# Reshaping a Nanobody Interface, One Variant at a Time

The target is a bacterial SRPBCC family protein, and the binder is a nanobody. Structures and binding outcomes alike are predicted by computer here; none has been measured in a laboratory.

Target sequence: MAYIRESTHIDVTPAAAWDALRDWGALHTRLAAGFVTDTALDQGDRVVTFCDGSVVRERLVSCDEDAQRLAWSIVDGPYMHHHASAQVSDDGHGATVFVWIADVLPGTLAERTAQMMRLGIEAVRRTLDTADRVVDTR

Starting nanobody, the first current lead, with each chain numbered sequentially: EVQLVESGGGLVQPGGSLRLSCAASGYSFSNQVAGWYRQAPGKGREFVAAILGDGDTDYADSVKGRFTISRDNSKNTVYLQMNSLRAEDTAVYYCAAGKPGSFLIFYWGQGTQVTVSS

In silico complex, binder last:
């Protein structure tokens, strides 16, 4: 069993970060540019192409506006089970803490998944920092 | 060009043993994640066993204590020793190996049939 958690601080408001995160089909432009190179919608799923050429189908599980939390699953590839969530919150100063969690089976995929998420969360930080700025708080 | 070729499948009685082999060409198992999956008729693909680059192993609960995965880097081969076989182990067994430098691209073999029947 593998539980992976990555977090980063982002110099935008939680509302701006959430607006990008919740935009299901805009992953490669609004959320994780460069890390994700293409996103194509198919019957409510998103078919996601990563920078290394990997392609997965991601199925939306929930979009919780009050919690500012998005949850999804990779439903193909080598996973027996994949569930992930990303949640944004106020850091106490008007900027954002972005938390990405994944639970995966088999546990032998944990290192590859964690490596992917570390690269992805850095791309999220860069993408969102260049899209909006927190005026006077950063 | 990467090829993974499974061998060692066959017909065996309940309680019997088989050893599956997965030989690679154009790919090195050294320091890579590799494993075995199986698919029975009318069912989805099921994880069986995996070996990490550091040698750590993982098993599906249904096979723990009966199956052993191993790797011989000098022969560029991954093995699955299957003991105490049961009818529910009947499936096509596939070797899978992670592409170096990739997050989620895996190479897959063509599969070898294992049939357990009395």
């Amino acid at each position: 069993m593998a539980y992976i958690r990555e977090s980063t601080h982002i110099d935008v408001t939680p509302a701006a970060a959430w607006d990008a995160l919740r935009d299901w089909g805009a992953l490669h432009t609004r959320l994780a540019a460069g890390f994700v190179t293409d996103t194509a919608l198919d019957q409510g799923d998103r078919v996601v192409t990563f920078c290394d050429g990997s392609v997965v189908r991601e199925r939306l599980v929930s979009c919780d506006e009050d919690a500012q939390r998005l949850a999804w699953s990779i439903v193909d590839g080598p996973y027996m089970h994949h569930h992930a969530s990303a949640q944004v919150s106020d850091d106490g100063h008007g900027a954002t803490v972005f938390v990405w969690i994944a639970d995966v089976l088999p546990g032998t995929l944990a290192e590859r998944t964690a490596q992917m998420m570390r690269l992805g969360i850095e791309a999220v930080r860069r993408t969102l920092d260049t899209a909006d700025r927190v005026v006077d708080t950063r | 060009e990467v090829q993974l070729v499974e061998s060692g499948g066959g017909l065996v009685q309940p309680g019997g043993s088989l050893r599956l082999s997965c030989a690679a060409s154009g790919y090195s198992f050294s320091n890579q994640v590799a494993g075995w999956y199986r698919q029975a008729p009318g069912k989805g693909r099921e994880f069986v066993a995996a070996i990490l680059g550091d040698g750590d192993t993982d098993y599906a609960d249904s096979v723990k204590g009966r199956f052993t995965i191993s790797r011989d880097n000098s022969k560029n081969t991954v093995y699955l020793q299957m003991n105490s076989l049961r009818a529910e182990d009947t499936a096509v067994y596939y070797c899978a190996a992670g592409k170096p430098g990739s997050f989620l691209i895996f190479y897959w073999g063509q599969g070898t049939q294992v049939t357990v029947s009395s």

## 1. Positions 102 and 106

What happens when two CDR3 residues of the binder change together, as p.Ser102Thr/p.Phe106Tyr? In the starting design, Ser102 hydrogen-bonds to the target's Asp52, and its backbone bonds to Arg112. Phe106 rests against the target's Pro78 and Leu109.

Predicted affinity decreases, so the starting design remains the current lead. The model does not place either new side chain with confidence. Tyrosine's added hydroxyl may suit the greasy Pro78 and Leu109 less well, but the two mutations are not separated here.

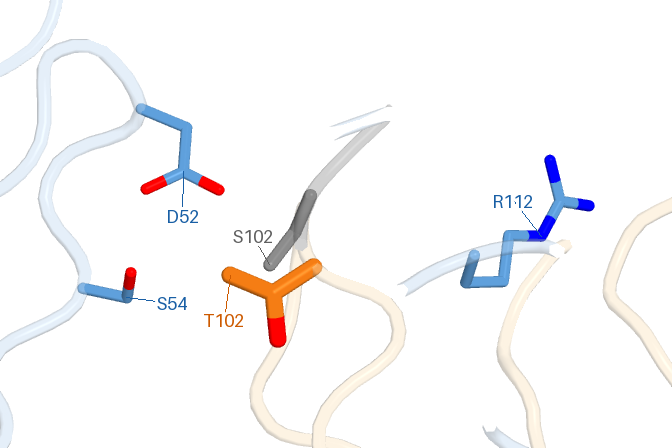
Close-up of p.Ser102Thr, with the old side chain in gray, the new one in orange and the target's Asp52, Ser54 and Arg112 in blue. These views use one predicted model apiece and draw its polar contacts as dashes; a bond that most other predictions lack is treated as absent in the text.

## 2. Position 32

Can a negative charge in CDR1 find a use? The mutation is p.Gln32Glu. The binder's Gln32 lies at the edge of the interface, with only slight contact to the target's Arg112.

Computed binding goes up, and this variant becomes the current lead. Glu32 now forms a salt bridge with Arg112, while Ser102 loses its hydrogen bond to the target's Asp52. The likely reason for the gain is charge: glutamate is negative and arginine positive, whereas glutamine is neutral.

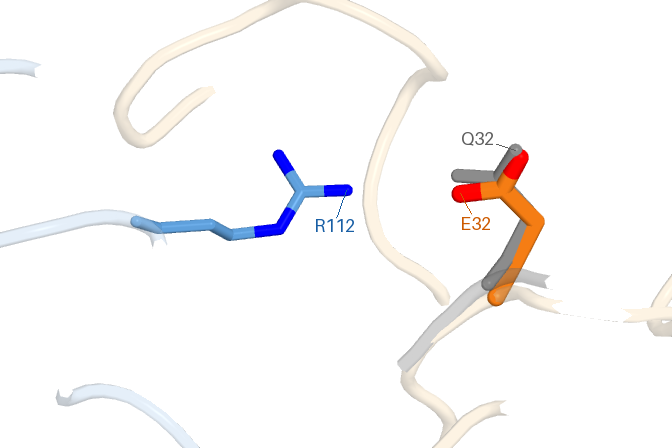
Close-up of p.Gln32Glu beside the target's Arg112.

## 3. Positions 98 and 103

How does CDR3 respond to p.Gly98Arg/p.Phe103Leu? The binder's Gly98 has little more than a passing contact with the target's Arg112. Phe103 is far busier: its ring lies among the target's Phe35, Phe50, Cys51, Asp52, Met116 and Leu119, and its backbone hydrogen-bonds to Asp52.

By the score, the variant is far inferior, and the current lead stands. Neither new residue has a dependable modelled position. A second positive charge near Arg112 probably repels it, and leucine is smaller than phenylalanine and not aromatic; the pair does not show which matters more.

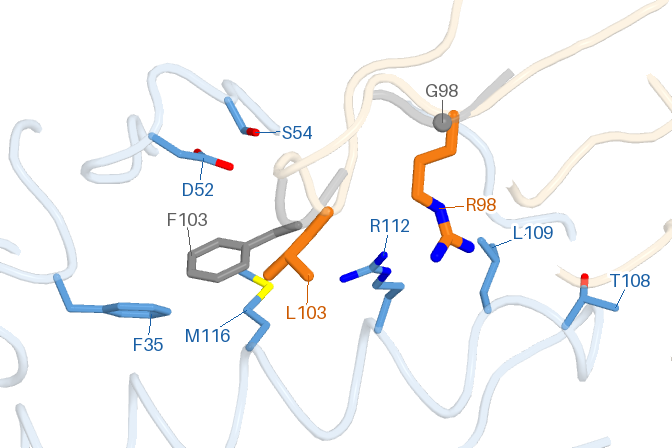
Close-up of p.Gly98Arg/p.Phe103Leu with the target's Phe35, Asp52, Ser54, Thr108, Leu109, Arg112 and Met116.

## 4. Positions 102 and 103

What if the arginine sits at 102 instead, in p.Ser102Arg/p.Phe103Leu? In the current lead, Ser102 hydrogen-bonds to the target's Arg112 through both its side chain and its backbone. Phe103 keeps the broad set of contacts just described.

Predicted affinity decreases sharply, and the variant is set aside. The predicted placement of both residues is uncertain. Arginine facing arginine suggests a clash of like charges, although the loss of the aromatic ring at 103 could equally contribute.

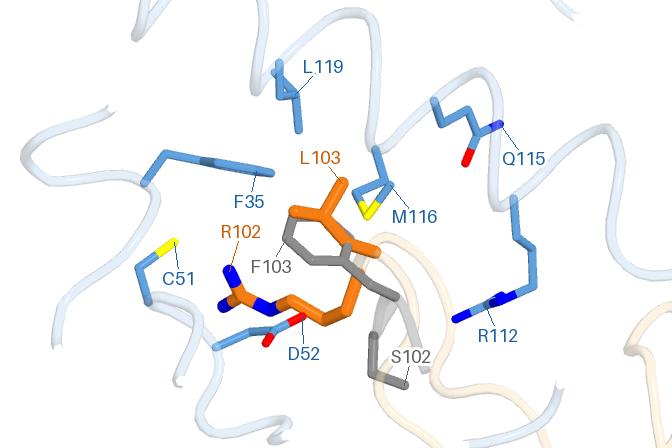
Close-up of p.Ser102Arg/p.Phe103Leu with the target's Phe35, Cys51, Asp52, Arg112, Gln115, Met116 and Leu119.

## 5. Position 58

Does the charge on a CDR2 aspartate matter if its size is nearly preserved? The mutation is p.Asp58Asn. The side chain of the binder's Asp58 hydrogen-bonds to the backbone of the target's Gly107.

Computed binding goes down by a large margin, leaving the current lead in place. No reliable set of contacts emerges for Asn58. Since asparagine is similar in size but neutral, the negative charge itself appears to be valuable here.

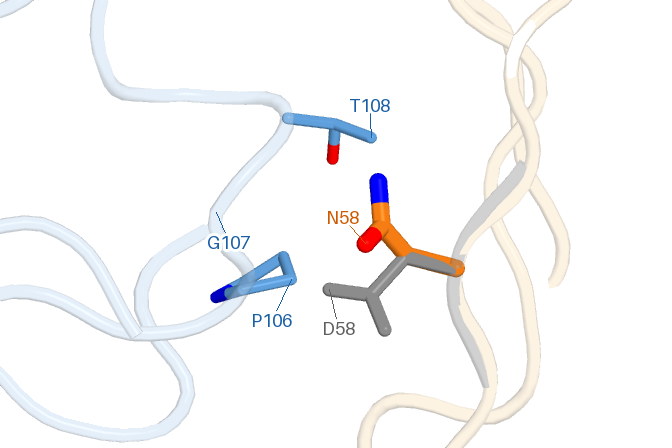
Close-up of p.Asp58Asn, laid onto the earlier design's pose, with the target's Pro106, Gly107 and Thr108.

## 6. Positions 98 and 104

How much change does CDR3 accept in p.Gly98Pro/p.Leu104Ser? Gly98 is still only a near neighbor of the target's Arg112. The binder's Leu104 rests against the target's Tyr79 and Met116, and its backbone hydrogen-bonds to Ser54.

The variant is much inferior by the score, and the current lead is kept. The model leaves both replacements poorly defined. Serine is small and polar, so it probably cannot replace leucine's greasy contacts; proline's share of the loss is unknown.

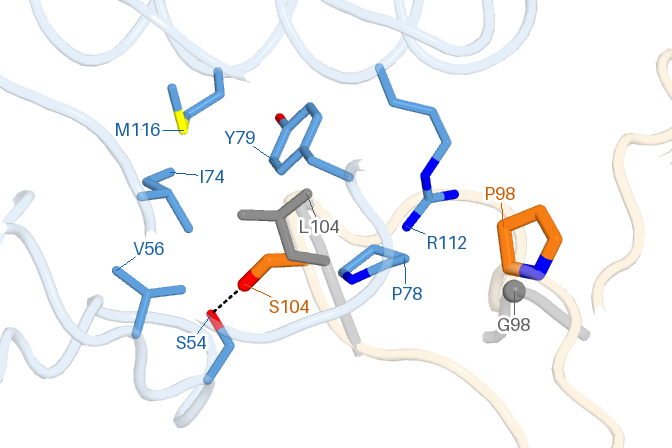
Close-up of p.Gly98Pro/p.Leu104Ser with the target's Ser54, Val56, Ile74, Pro78, Tyr79, Arg112 and Met116.

## 7. Position 102

What does p.Ser102Leu do on its own? It replaces a small polar residue of CDR3 with a larger, greasy one. Ser102 contributes a side-chain and a backbone hydrogen bond, both to the target's Arg112.

A large drop in predicted affinity follows, and the current lead does not change. Leu102 has no trustworthy modelled position. Its side chain cannot hydrogen-bond and is bulkier than serine's, which likely makes it a poor neighbor for charged Arg112.

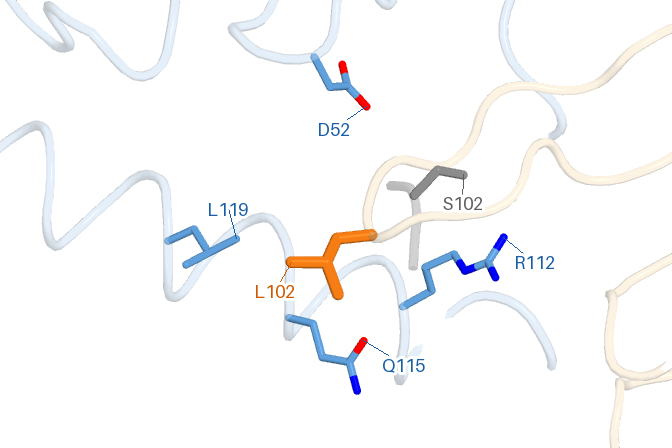
Close-up of p.Ser102Leu with the target's Asp52, Arg112, Gln115 and Leu119.

## 8. Position 58

Could a greasy side chain take over at 58, as in p.Asp58Leu? The binder's Asp58 still holds the backbone of the target's Gly107 through its side-chain hydrogen bond.

Computed binding falls steeply, and the current lead carries on. The position of Leu58 is not predicted with confidence. Leucine offers neither a charge nor a hydrogen bond, so this result agrees with the asparagine variant: the site seems to need aspartate's polar, negative group.

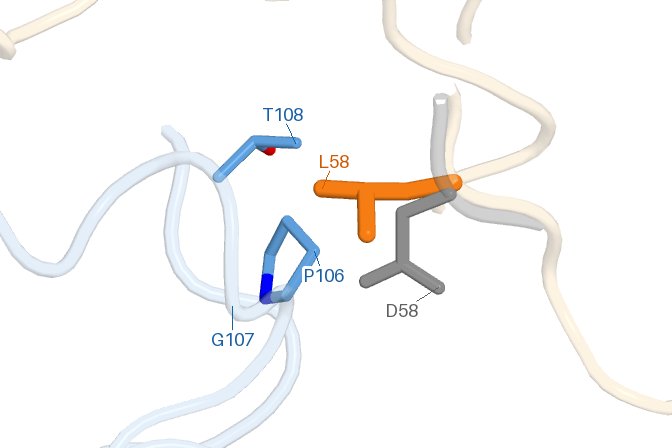
Close-up of p.Asp58Leu, laid onto the earlier design's pose, with the target's Pro106, Gly107 and Thr108.

## 9. Position 103

Is any greasy residue enough at 103? Here p.Phe103Ile is tested alone. The CDR3 phenylalanine still touches the target's Phe35, Phe50, Cys51, Asp52, Met116 and Leu119, with a backbone hydrogen bond to Asp52.

By the score, the variant is greatly inferior, and it is not carried forward. Ile103 has no well-defined place in the model. With no second mutation to blame, the loss points to phenylalanine's size and aromatic ring, which isoleucine lacks.

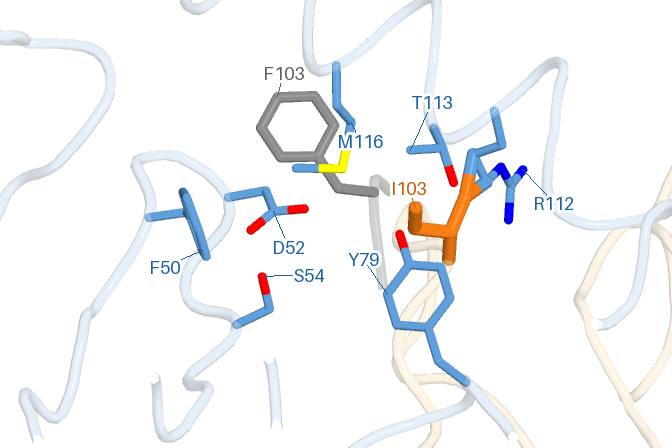
Close-up of p.Phe103Ile with the target's Phe50, Asp52, Ser54, Tyr79, Arg112, Thr113 and Met116.

## 10. Position 33

What can a polar residue do in CDR1 beside Glu32? The mutation is p.Val33Gln. The binder's Val33 makes a nonpolar contact with the target's Arg112.

Predicted affinity increases, and the variant becomes the current lead. Gln33 hydrogen-bonds to Arg112 and to the backbone of the target's Thr108. There are losses too: the Glu32 salt bridge, the Asp58 bond to Gly107 and the Lys99 backbone bond to Arg112 all disappear from the model. The new polar contacts, impossible for valine's side chain, perhaps outweigh them.

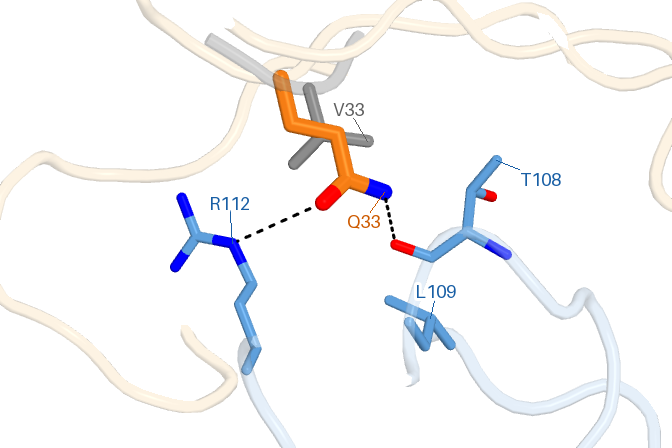
Close-up of p.Val33Gln with the target's Thr108, Leu109 and Arg112.

## 11. Positions 52 and 103

Will p.Leu52Met/p.Phe103Tyr, which keeps a ring at 103, be tolerated? The binder's Leu52, in CDR2, rests against the target's Thr108. Phe103 retains its wide contact patch, and its backbone now hydrogen-bonds to both Asp52 and Arg112 of the target.

Computed binding goes down sharply, and the current lead holds. Neither replacement is confidently placed. Tyrosine's extra hydroxyl may be unwelcome among so many greasy neighbors, but the methionine change leaves that reading open.

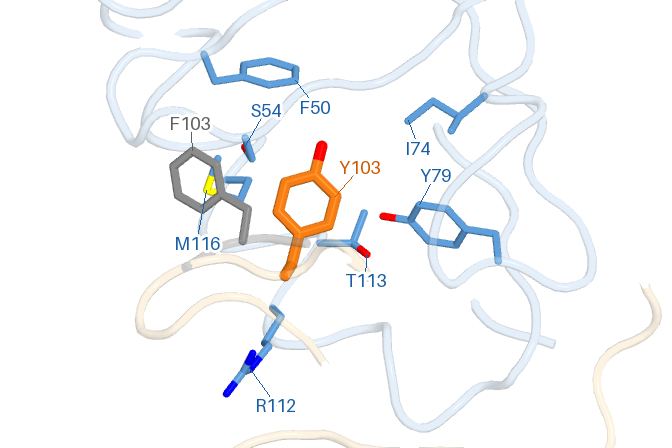
Close-up of p.Phe103Tyr with the target's Phe50, Ser54, Ile74, Tyr79, Arg112, Thr113 and Met116.

## 12. Positions 33 and 52

What follows from adding two rings, with p.Gln33Trp/p.Leu52His? Gln33 hydrogen-bonds to the target's Arg112 and the Thr108 backbone. Leu52 touches Thr108.

The variant is superior by the score and becomes the current lead. Trp33 covers the target's Thr108 and Leu109 and hydrogen-bonds to Thr108; His52 keeps its Thr108 contact and bonds to Glu111. Asp58 regains its Gly107 backbone bond, adds one to the Thr108 backbone and touches Pro106. Tryptophan's large, partly greasy surface probably helps, though the pair shares the credit.

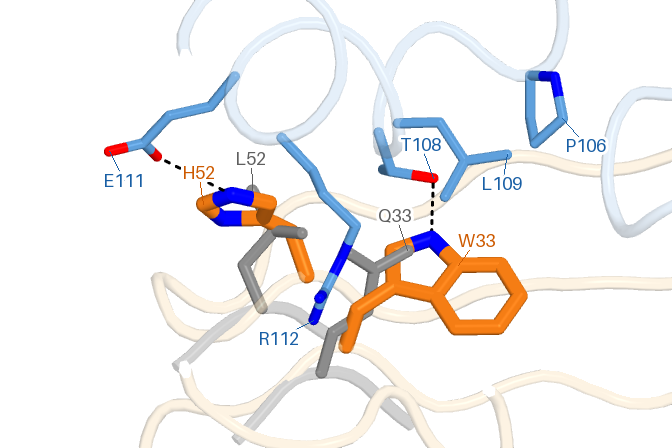
Close-up of p.Gln33Trp/p.Leu52His with the target's Pro106, Thr108, Leu109, Glu111 and Arg112.

## 13. Positions 98 and 106

Does a larger ring at 106 work alongside an arginine at 98, in p.Gly98Arg/p.Phe106Trp? The binder's Gly98 only grazes the target's Arg112, while Phe106 sits against Pro78 and Leu109.

Predicted affinity drops heavily, so the current lead is retained. The model is unsure of both new side chains. Like charges at Arg98 and the target's Arg112 are a plausible cause, but tryptophan's greater bulk may matter as well.

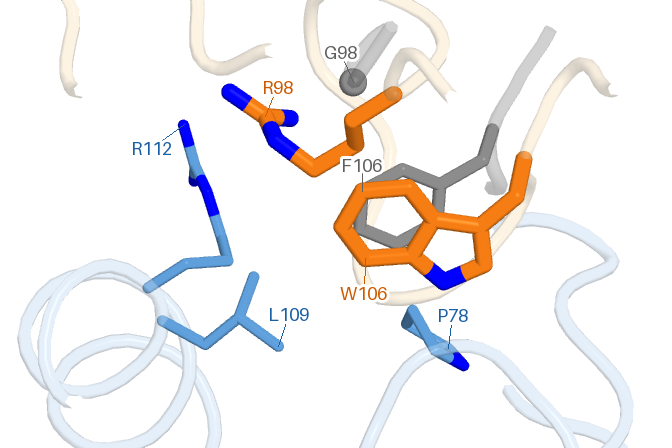
Close-up of p.Gly98Arg/p.Phe106Trp with the target's Pro78, Leu109 and Arg112.

## 14. Position 104

Are leucine and isoleucine interchangeable in CDR3? The mutation is p.Leu104Ile. The binder's Leu104 touches the target's Val56, Pro78, Tyr79 and Met116, and its backbone hydrogen-bonds to Ser54.

Computed binding decreases by a wide margin, and the current lead survives. Ile104 reaches Phe50 and Val56 but loses Pro78, Tyr79, Met116 and the Ser54 bond. Elsewhere, His52 loses its bond to Glu111, and Asp58 its bond to Gly107. The two residues match in size and greasiness, so side-chain shape is the likelier difference.

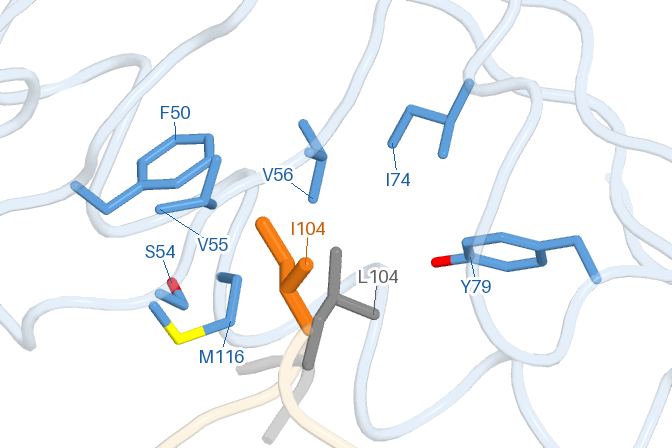
Close-up of p.Leu104Ile with the target's Phe50, Ser54, Val55, Val56, Ile74, Tyr79 and Met116.

## 15. Positions 33 and 58

What if both positions facing the 106–109 stretch of the target shrink, in p.Trp33Val/p.Asp58Ser? Trp33 covers Thr108 and Leu109 and bonds to Thr108. Asp58 touches Pro106 and Thr108, and hydrogen-bonds to Thr108 and to the backbones of Gly107 and Thr108.

The variant is far inferior by the score, and the current lead stays put. Val33 shifts to Arg112, and Ser58 keeps only faint contacts. The Glu32 salt bridge with Arg112 returns, evidently without compensating. Smaller side chains and a lost charge fit the decline, with the two shares unresolved.

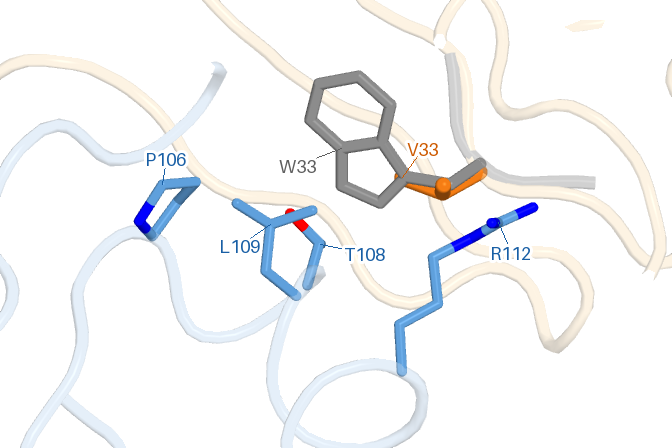
Close-up of p.Trp33Val with the target's Pro106, Thr108, Leu109 and Arg112.

## 16. Positions 52 and 98

Can CDR2 and CDR3 take the modest changes p.His52Asp/p.Gly98Ala? His52 touches the target's Thr108 and hydrogen-bonds to Glu111. Gly98 has marginal contact with Arg112.

Predicted affinity increases, making this variant the current lead. Asp52 of the binder still touches Thr108 but no longer bonds to Glu111, Ala98 remains marginal, and the Lys99 backbone bond to Arg112 is gone. These contacts do not explain the gain, nor do they say which mutation brings it.

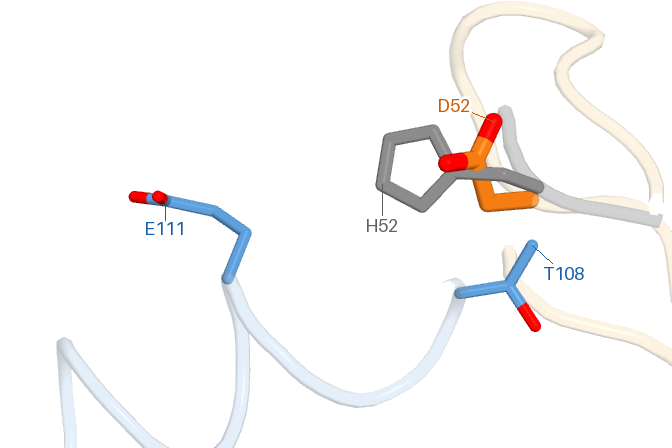
Close-up of p.His52Asp with the target's Thr108 and Glu111.

## 17. Positions 104 and 105

Would a ring and a positive charge extend the tip of CDR3, through p.Leu104Phe/p.Ile105Lys? Leu104 touches the target's Val56, Tyr79 and Met116, with its backbone bonded to Ser54. Ile105 rests on Gly53 and Ser54.

The variant is inferior by the score, and the current lead is unchanged. Phe104 keeps the old contacts and adds Phe50, Ser54 and Ile74; Lys105 keeps its own and gains a backbone bond to Ser54. Ser102 also bonds to the target's Asp52. The contacts therefore leave the decline unexplained.

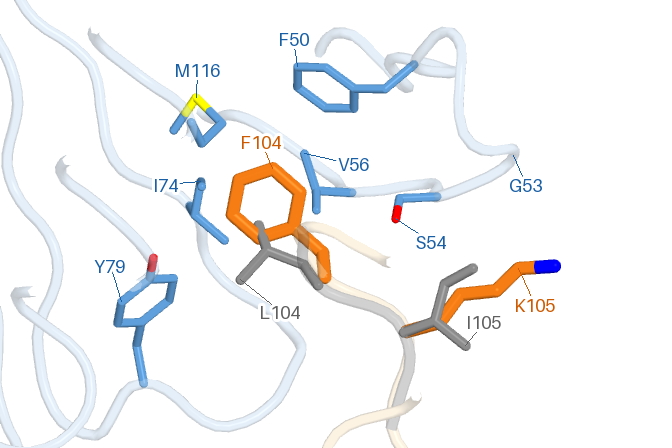
Close-up of p.Leu104Phe/p.Ile105Lys with the target's Phe50, Gly53, Ser54, Val56, Ile74, Tyr79 and Met116.

## The best design

The best design is the variant with Asp52 and Ala98. Relative to the start it carries p.Gln32Glu/p.Val33Trp/p.Leu52Asp/p.Gly98Ala, and its predicted affinity is far higher.

Final nanobody sequence: EVQLVESGGGLVQPGGSLRLSCAASGYSFSNEWAGWYRQAPGKGREFVAAIDGDGDTDYADSVKGRFTISRDNSKNTVYLQMNSLRAEDTAVYYCAAAKPGSFLIFYWGQGTQVTVSS

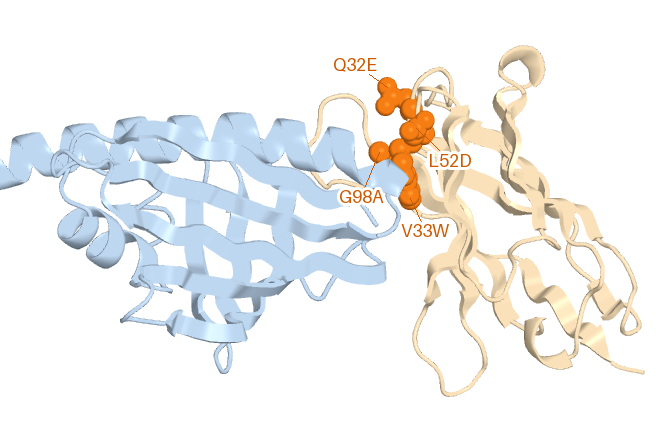
The whole final complex, with the target in pale blue, the binder in pale orange and the side chains that differ from the start as orange spheres.

## What this target wants from a binder

The predictions favor a CDR3 that buries greasy side chains in the target. Position 103 wants phenylalanine: isoleucine fails alone, and leucine and tyrosine fail in pairs. Position 104 favors leucine, with isoleucine clearly poorer by itself. Phenylalanine at 106 and isoleucine at 105 are best left alone, though their replacements were tested only in pairs.

Around the target's Arg112, the predictions favor a negative charge at 32 and a small polar serine at 102. Arginine at 98 or 102 appears only in losing pairs, so avoiding added positive charge there is sensible but not proven. Alanine at 98 is acceptable in the best design.

Facing the target's Pro106 to Leu109, aspartate at 58 is the firmest requirement, since both asparagine and leucine fail there alone. Position 33 favors a large tryptophan able to bond as well as cover, and glutamine also improves on valine. Aspartate at 52 belongs to the best design, but its separate contribution remains unknown.